Substitutions in a nanobody modelled against a DUF3788 family protein

The target was a DUF3788 family protein from a Christensenellaceae bacterium: MEKQLTDSAIYPDSSVIKQALGRHYEWYEKFMAGVSEKGLSAEWRYYNDSKSWLCKVVQKKKTVCWLSVWDTGLMLTFYFTEKTIEGINQLNI

The starting nanobody, with residues numbered sequentially along each chain, was: QVQLVESGGGLVQPGRSLRLSCAASGYTISDDEVAWYRQAPGKQRELVASIDLVGMTSYADSVKGRFTISRDNGKNTVYLQMNSLKPEDTAVYYCNVVEEDYWGQGTQVTVSS

All structures and changes in binding described here were computed, not measured.

Following T28D, D31W and L53W, predicted affinity decreased relative to the starting sequence, the first template. Binder L53, in CDR2, had rested against target T63, W66 and Y79, whereas W53 met K62 and T84 instead, perhaps being too bulky for the original site. In CDR1, W31 traded contact with target K83 for a backbone hydrogen bond to K62, and D28 made no lasting contact.

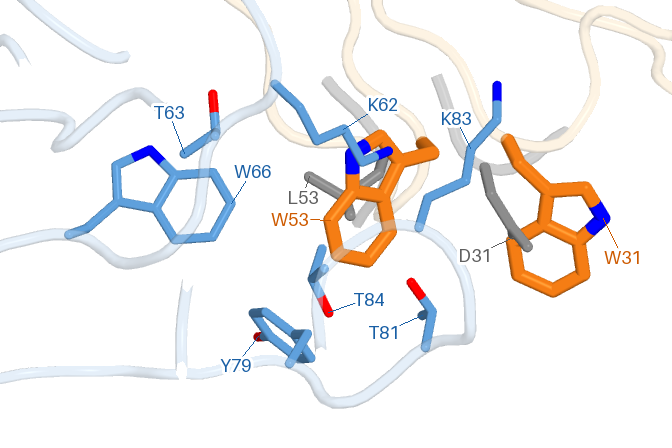
L53W and D31W near target K62, W66, Y79 and K83, with old side chains in gray, new ones in orange and target residues in blue. Dashes in these pictures mark polar contacts in a single prediction; the description keeps to bonds found in a majority of the models.

Carrying D31T, M56R and E99W, the binder was predicted to be much weaker than the template. It could not be placed reliably on the target. Binder M56 had lain against target Y47, D49, L54 and W66, a largely hydrophobic patch that may accept arginine poorly. E99W also removed a CDR3 acid from beside target K61 and K62.

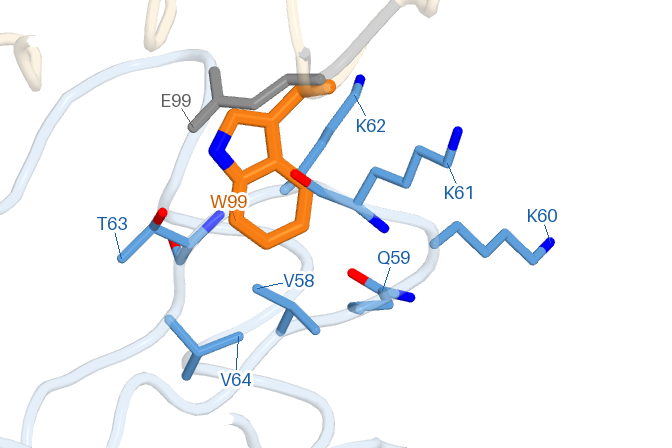
E99W laid onto the template's pose, near target K61 and K62.

The computed outcome for S58N and Y59F was a large loss against the template. Binder S58 had hydrogen-bonded to the backbone of target Y46, and Y59 had touched N48. With no dependable model of the new complex, the cost of these modest changes went unexplained.

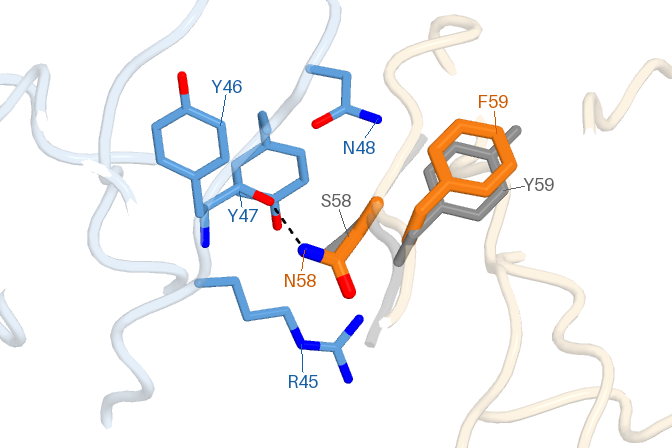
S58N and Y59F beside target R45, Y46, Y47 and N48.

Modelled affinity fell sharply with E33D, S50I and S58G, and the binding arrangement became uncertain. In the template, binder E33 formed salt bridges with target R45 and K56, which the shorter aspartate might struggle to reach. The other substitutions removed the hydroxyls of serines that had hydrogen-bonded to target R45 and Y46.

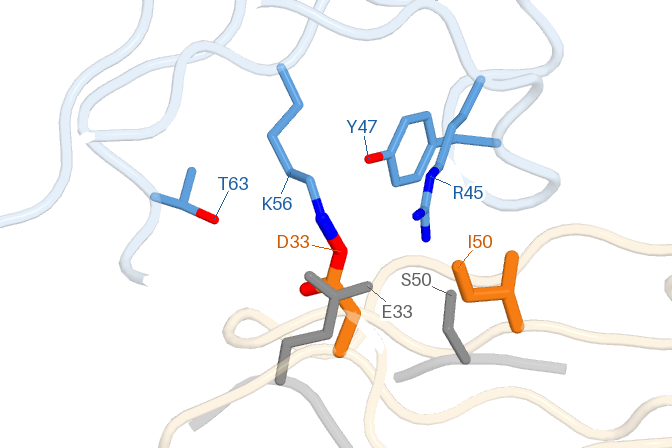
E33D and S50I near target R45, Y47 and K56.

With E33S, S50L and L53S, the design was probably a far weaker binder than the template. No trustworthy complex emerged. The substitutions stripped away polar partners of target R45 and K56, along with the hydrophobic side chain against W66 and Y79, and any of these losses could have mattered.

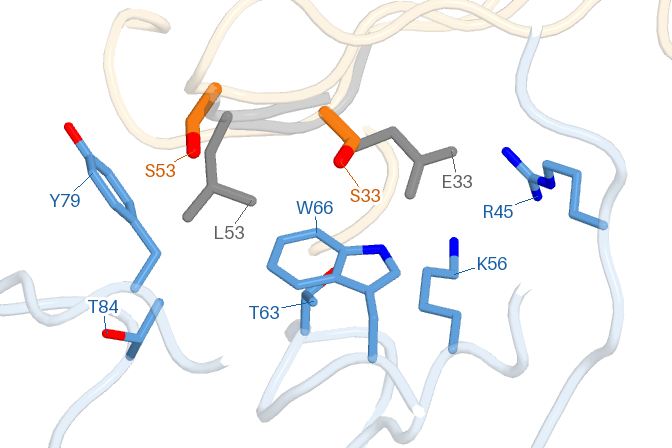
L53S and E33S superimposed on the template's pose, with target R45, K56, W66 and Y79.

For Y27E, E33Y and V54L, the prediction was a heavy loss, with the binder's position unresolved. Binder Y27 had hydrogen-bonded to target K83, and V54 had touched W66 and Y79. Tyrosine at 33 could not supply a negative charge to target R45 and K56, a plausible contributor.

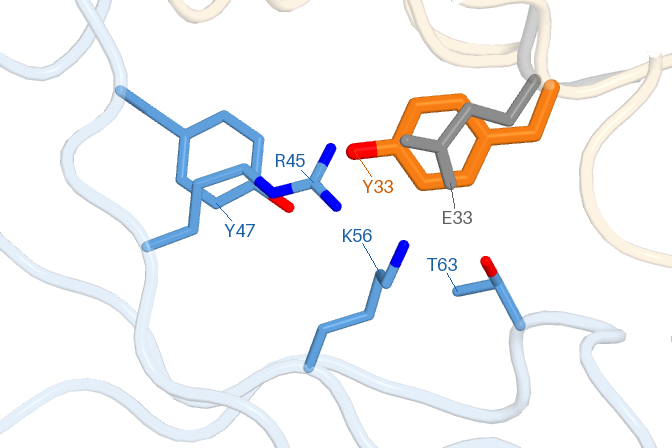
E33Y overlaid on the template's pose, near target R45 and K56.

Predicted affinity decreased after Y27E, L53Y and V54F, again without a reliable structure. Adjacent rings at binder positions 53 and 54 may have crowded target W66 and Y79, although the replacement of Y27, a partner of target K83, could equally have been responsible.

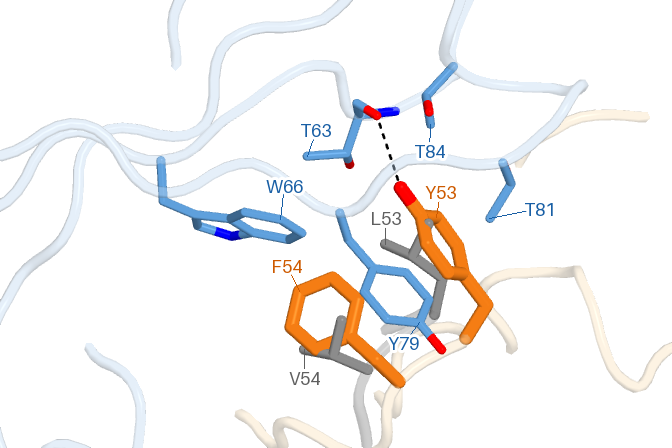
L53Y and V54F beside target T63, W66 and Y79.

Bearing S58D and E99D, the binder was expected to be much weaker than the template. Aspartate replaced the serine bonded to the backbone of target Y46 and shortened the acid beside K61 and K62. Although both new residues neighboured positive target side chains in the template's pose, no convincing complex was found, suggesting that complementary charge alone was insufficient.

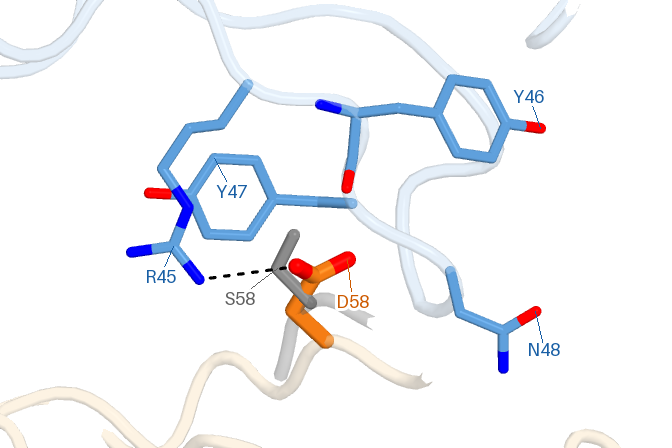
S58D near target R45, Y46 and Y47.

The modelled result of D31L and L53F was a large gain, and this design became the template. Binder F53 kept the contacts with target T63, W66 and Y79 and added T84, consistent with a flat, nonpolar ring suiting this aromatic site. L31 spread along target T81, E82 and K83, where aspartate had touched only K83. Binder E100 also moved its salt bridge from target K62 to K83. Neither substitution could be credited separately.

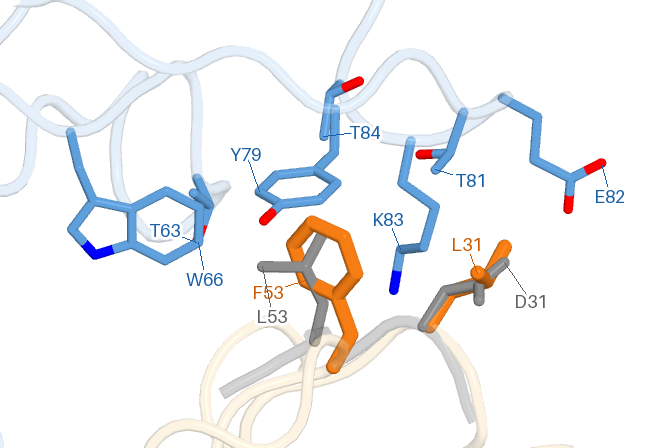
L53F and D31L among target T63, W66, Y79 and T81 to T84.

Relative to this new template, computed affinity dropped steeply following L31I and F53E. The complex could no longer be modelled with confidence. Glutamate put a charge where the binder's ring had met target W66 and Y79, probably an unfavorable exchange, while isoleucine altered the shape presented to T81, E82 and K83.

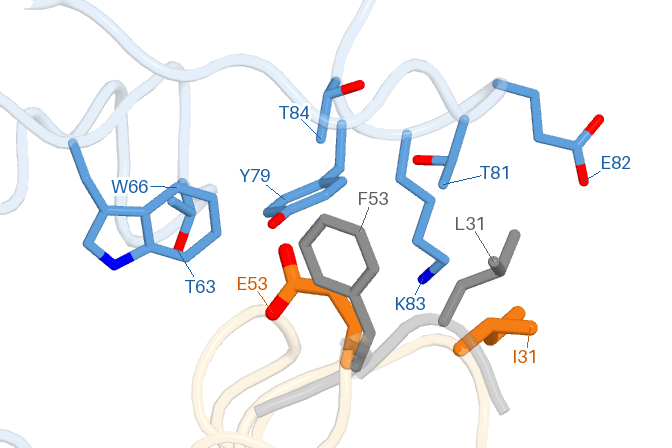
F53E and L31I near target W66, Y79, T81 and K83.

Carrying L31W, D52M and F53V, the design was predicted to bind far more weakly than the template. Its placement was doubtful, so only the old contacts offered clues. Valine would cover less of target W66 and Y79 than phenylalanine had, methionine removed an acid beside W66, and tryptophan added bulk at the loop bearing K83.

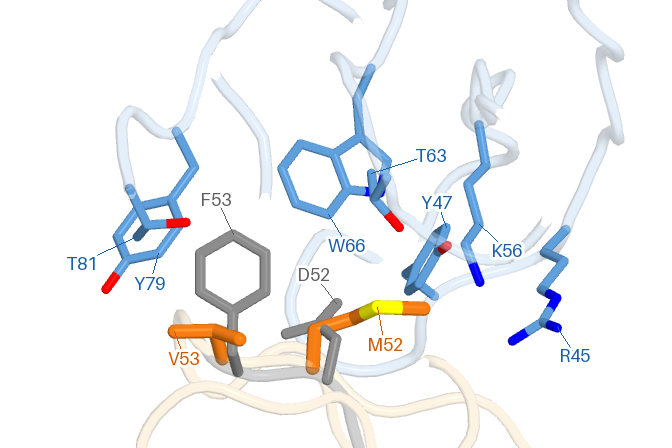
D52M and F53V near target R45, K56, W66 and Y79.

The predicted outcome for Y27R and L31D was a loss. Binder R27 brought a positive charge close to target K83 in place of tyrosine's hydrogen bond. D31 made a backbone hydrogen bond to K83 but gave up leucine's broader contact, and binder E100 returned from K83 to K62. Repulsion and reduced packing may both have contributed.

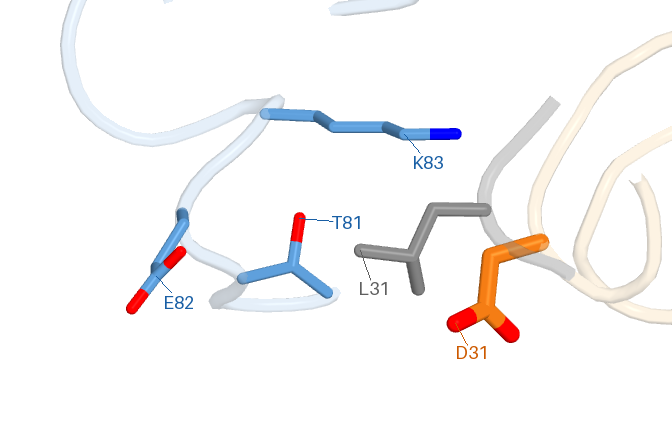
L31D beside target T81, E82 and K83.

With Y27R and L31K, modelled affinity fell far below that of the template. The contacts of both residues resembled those in the preceding design, which differed only at position 31. Lysine therefore fared worse there than aspartate, probably because it added yet more positive charge near target K83.

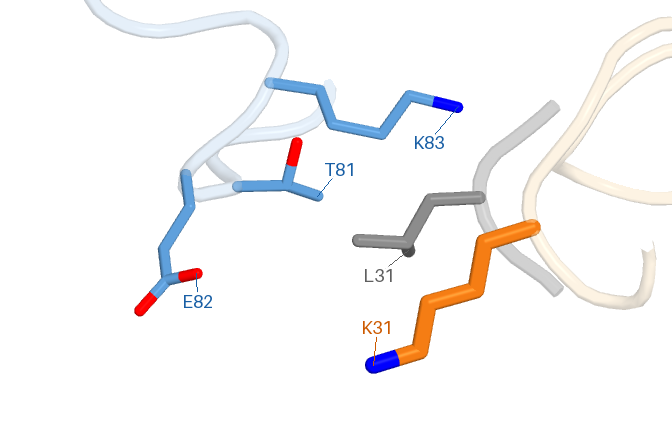
L31K beside target T81, E82 and K83.

Carrying S58R and Y59S, the binder was probably stronger than the template, which it replaced. Binder R58 lost serine's hydrogen bond to target Y46 but reached E43 to form a salt bridge, despite lying against the like-charged R45. S59 hydrogen-bonded to target N48, which tyrosine had merely touched. Elsewhere, binder D52 gained a salt bridge with K56 and T57 a hydrogen bond with N48, while S50 lost its bond to R45. The new polar contacts apparently outweighed the losses.

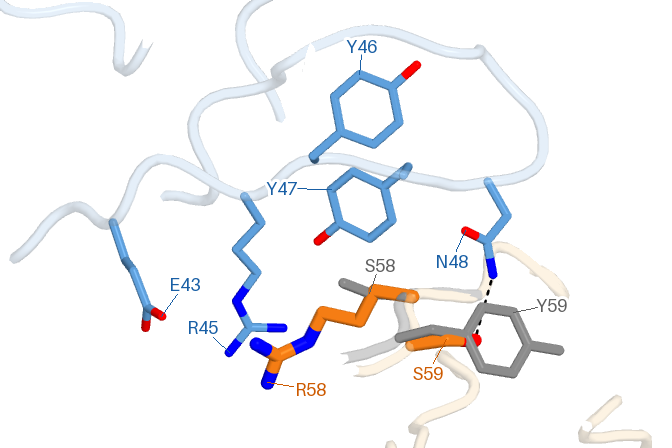
S58R and Y59S alongside target E43, R45, Y46 and N48.

The computed outcome for D52E, G55P and M56L was a gain, and all were carried into the template. Binder E52 retained aspartate's salt bridges with target R45 and K56 and, presumably through its greater length, added a hydrogen bond and packing with Y47. L56 kept methionine's contacts with target Y47 and W66 and also reached L54. P55, like glycine, only grazed target D49, so contacts did not reveal any role for it.

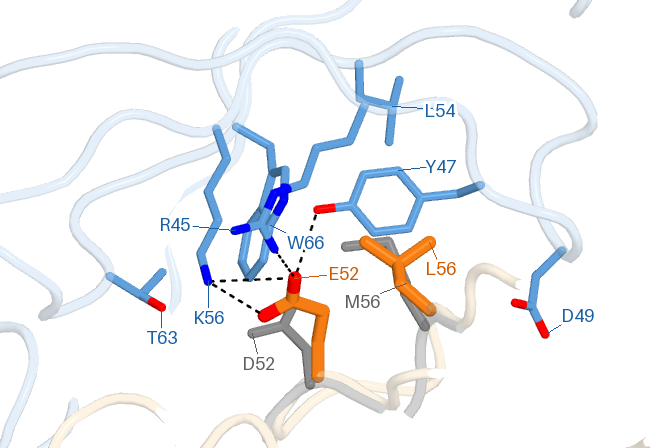
D52E and M56L near target R45, Y47, L54, K56 and W66.

Predicted affinity decreased greatly following P55K, T57I and R58A, so the template was retained. Binder I57 preserved the backbone hydrogen bonds to target N48 and D49 but lost those made by threonine's hydroxyl, a likely cost. A58 still touched target Y47 but no longer R45, and K55 remained marginal to the interface.

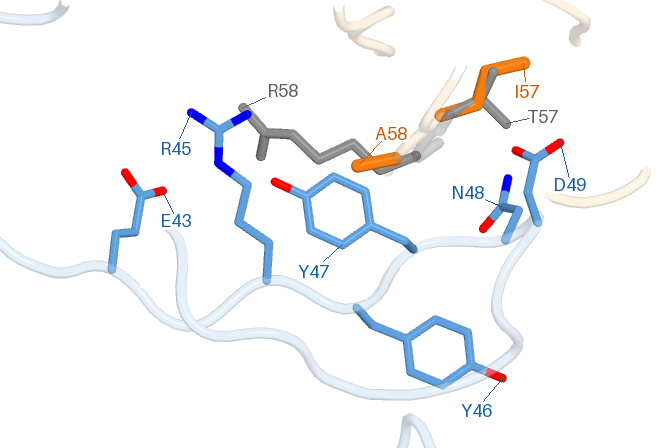
T57I and R58A near target R45, Y47, N48 and D49.

The best design, predicted to bind far better than the starting nanobody, carried D31L, D52E, L53F, G55P, M56L, S58R and Y59S: QVQLVESGGGLVQPGRSLRLSCAASGYTISLDEVAWYRQAPGKQRELVASIEFVPLTRSADSVKGRFTISRDNGKNTVYLQMNSLKPEDTAVYYCNVVEEDYWGQGTQVTVSS

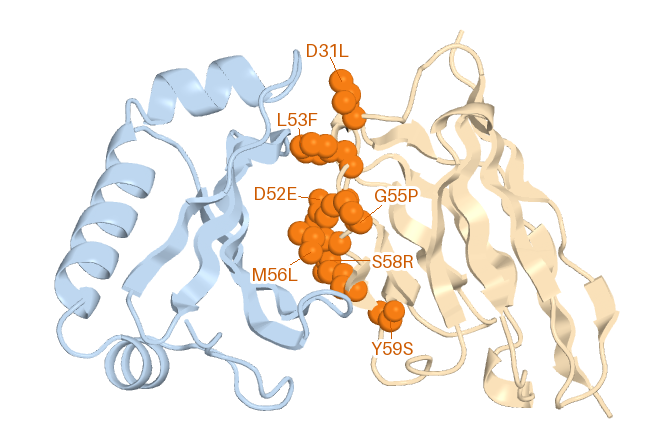
The final complex, with the target in pale blue, the binder in pale orange and side chains differing from the start as orange spheres.

For this target, the predictions favored a hydrophobic CDR2 core, with binder F53, V54 and L56 covering target W66, Y79 and Y47, flanked by glutamates at 33 and 52 pairing with R45 and K56. Hydroxyls at binder 57 and 59 suited the loop containing target N48. Arginine at 58 lay against target R45 and Y47, although its salt bridge to E43 was absent from the final model. Around target K83, the favored binder residues were Y27, L31 and the acids D32, E99 and E100.

The predictions argued against positive charge near target K83, replacing binder E33, removing the hydroxyl at 57, and small, charged or oversized residues at 53. Because substitutions were made in groups, most of these preferences remained inferences about the individual positions.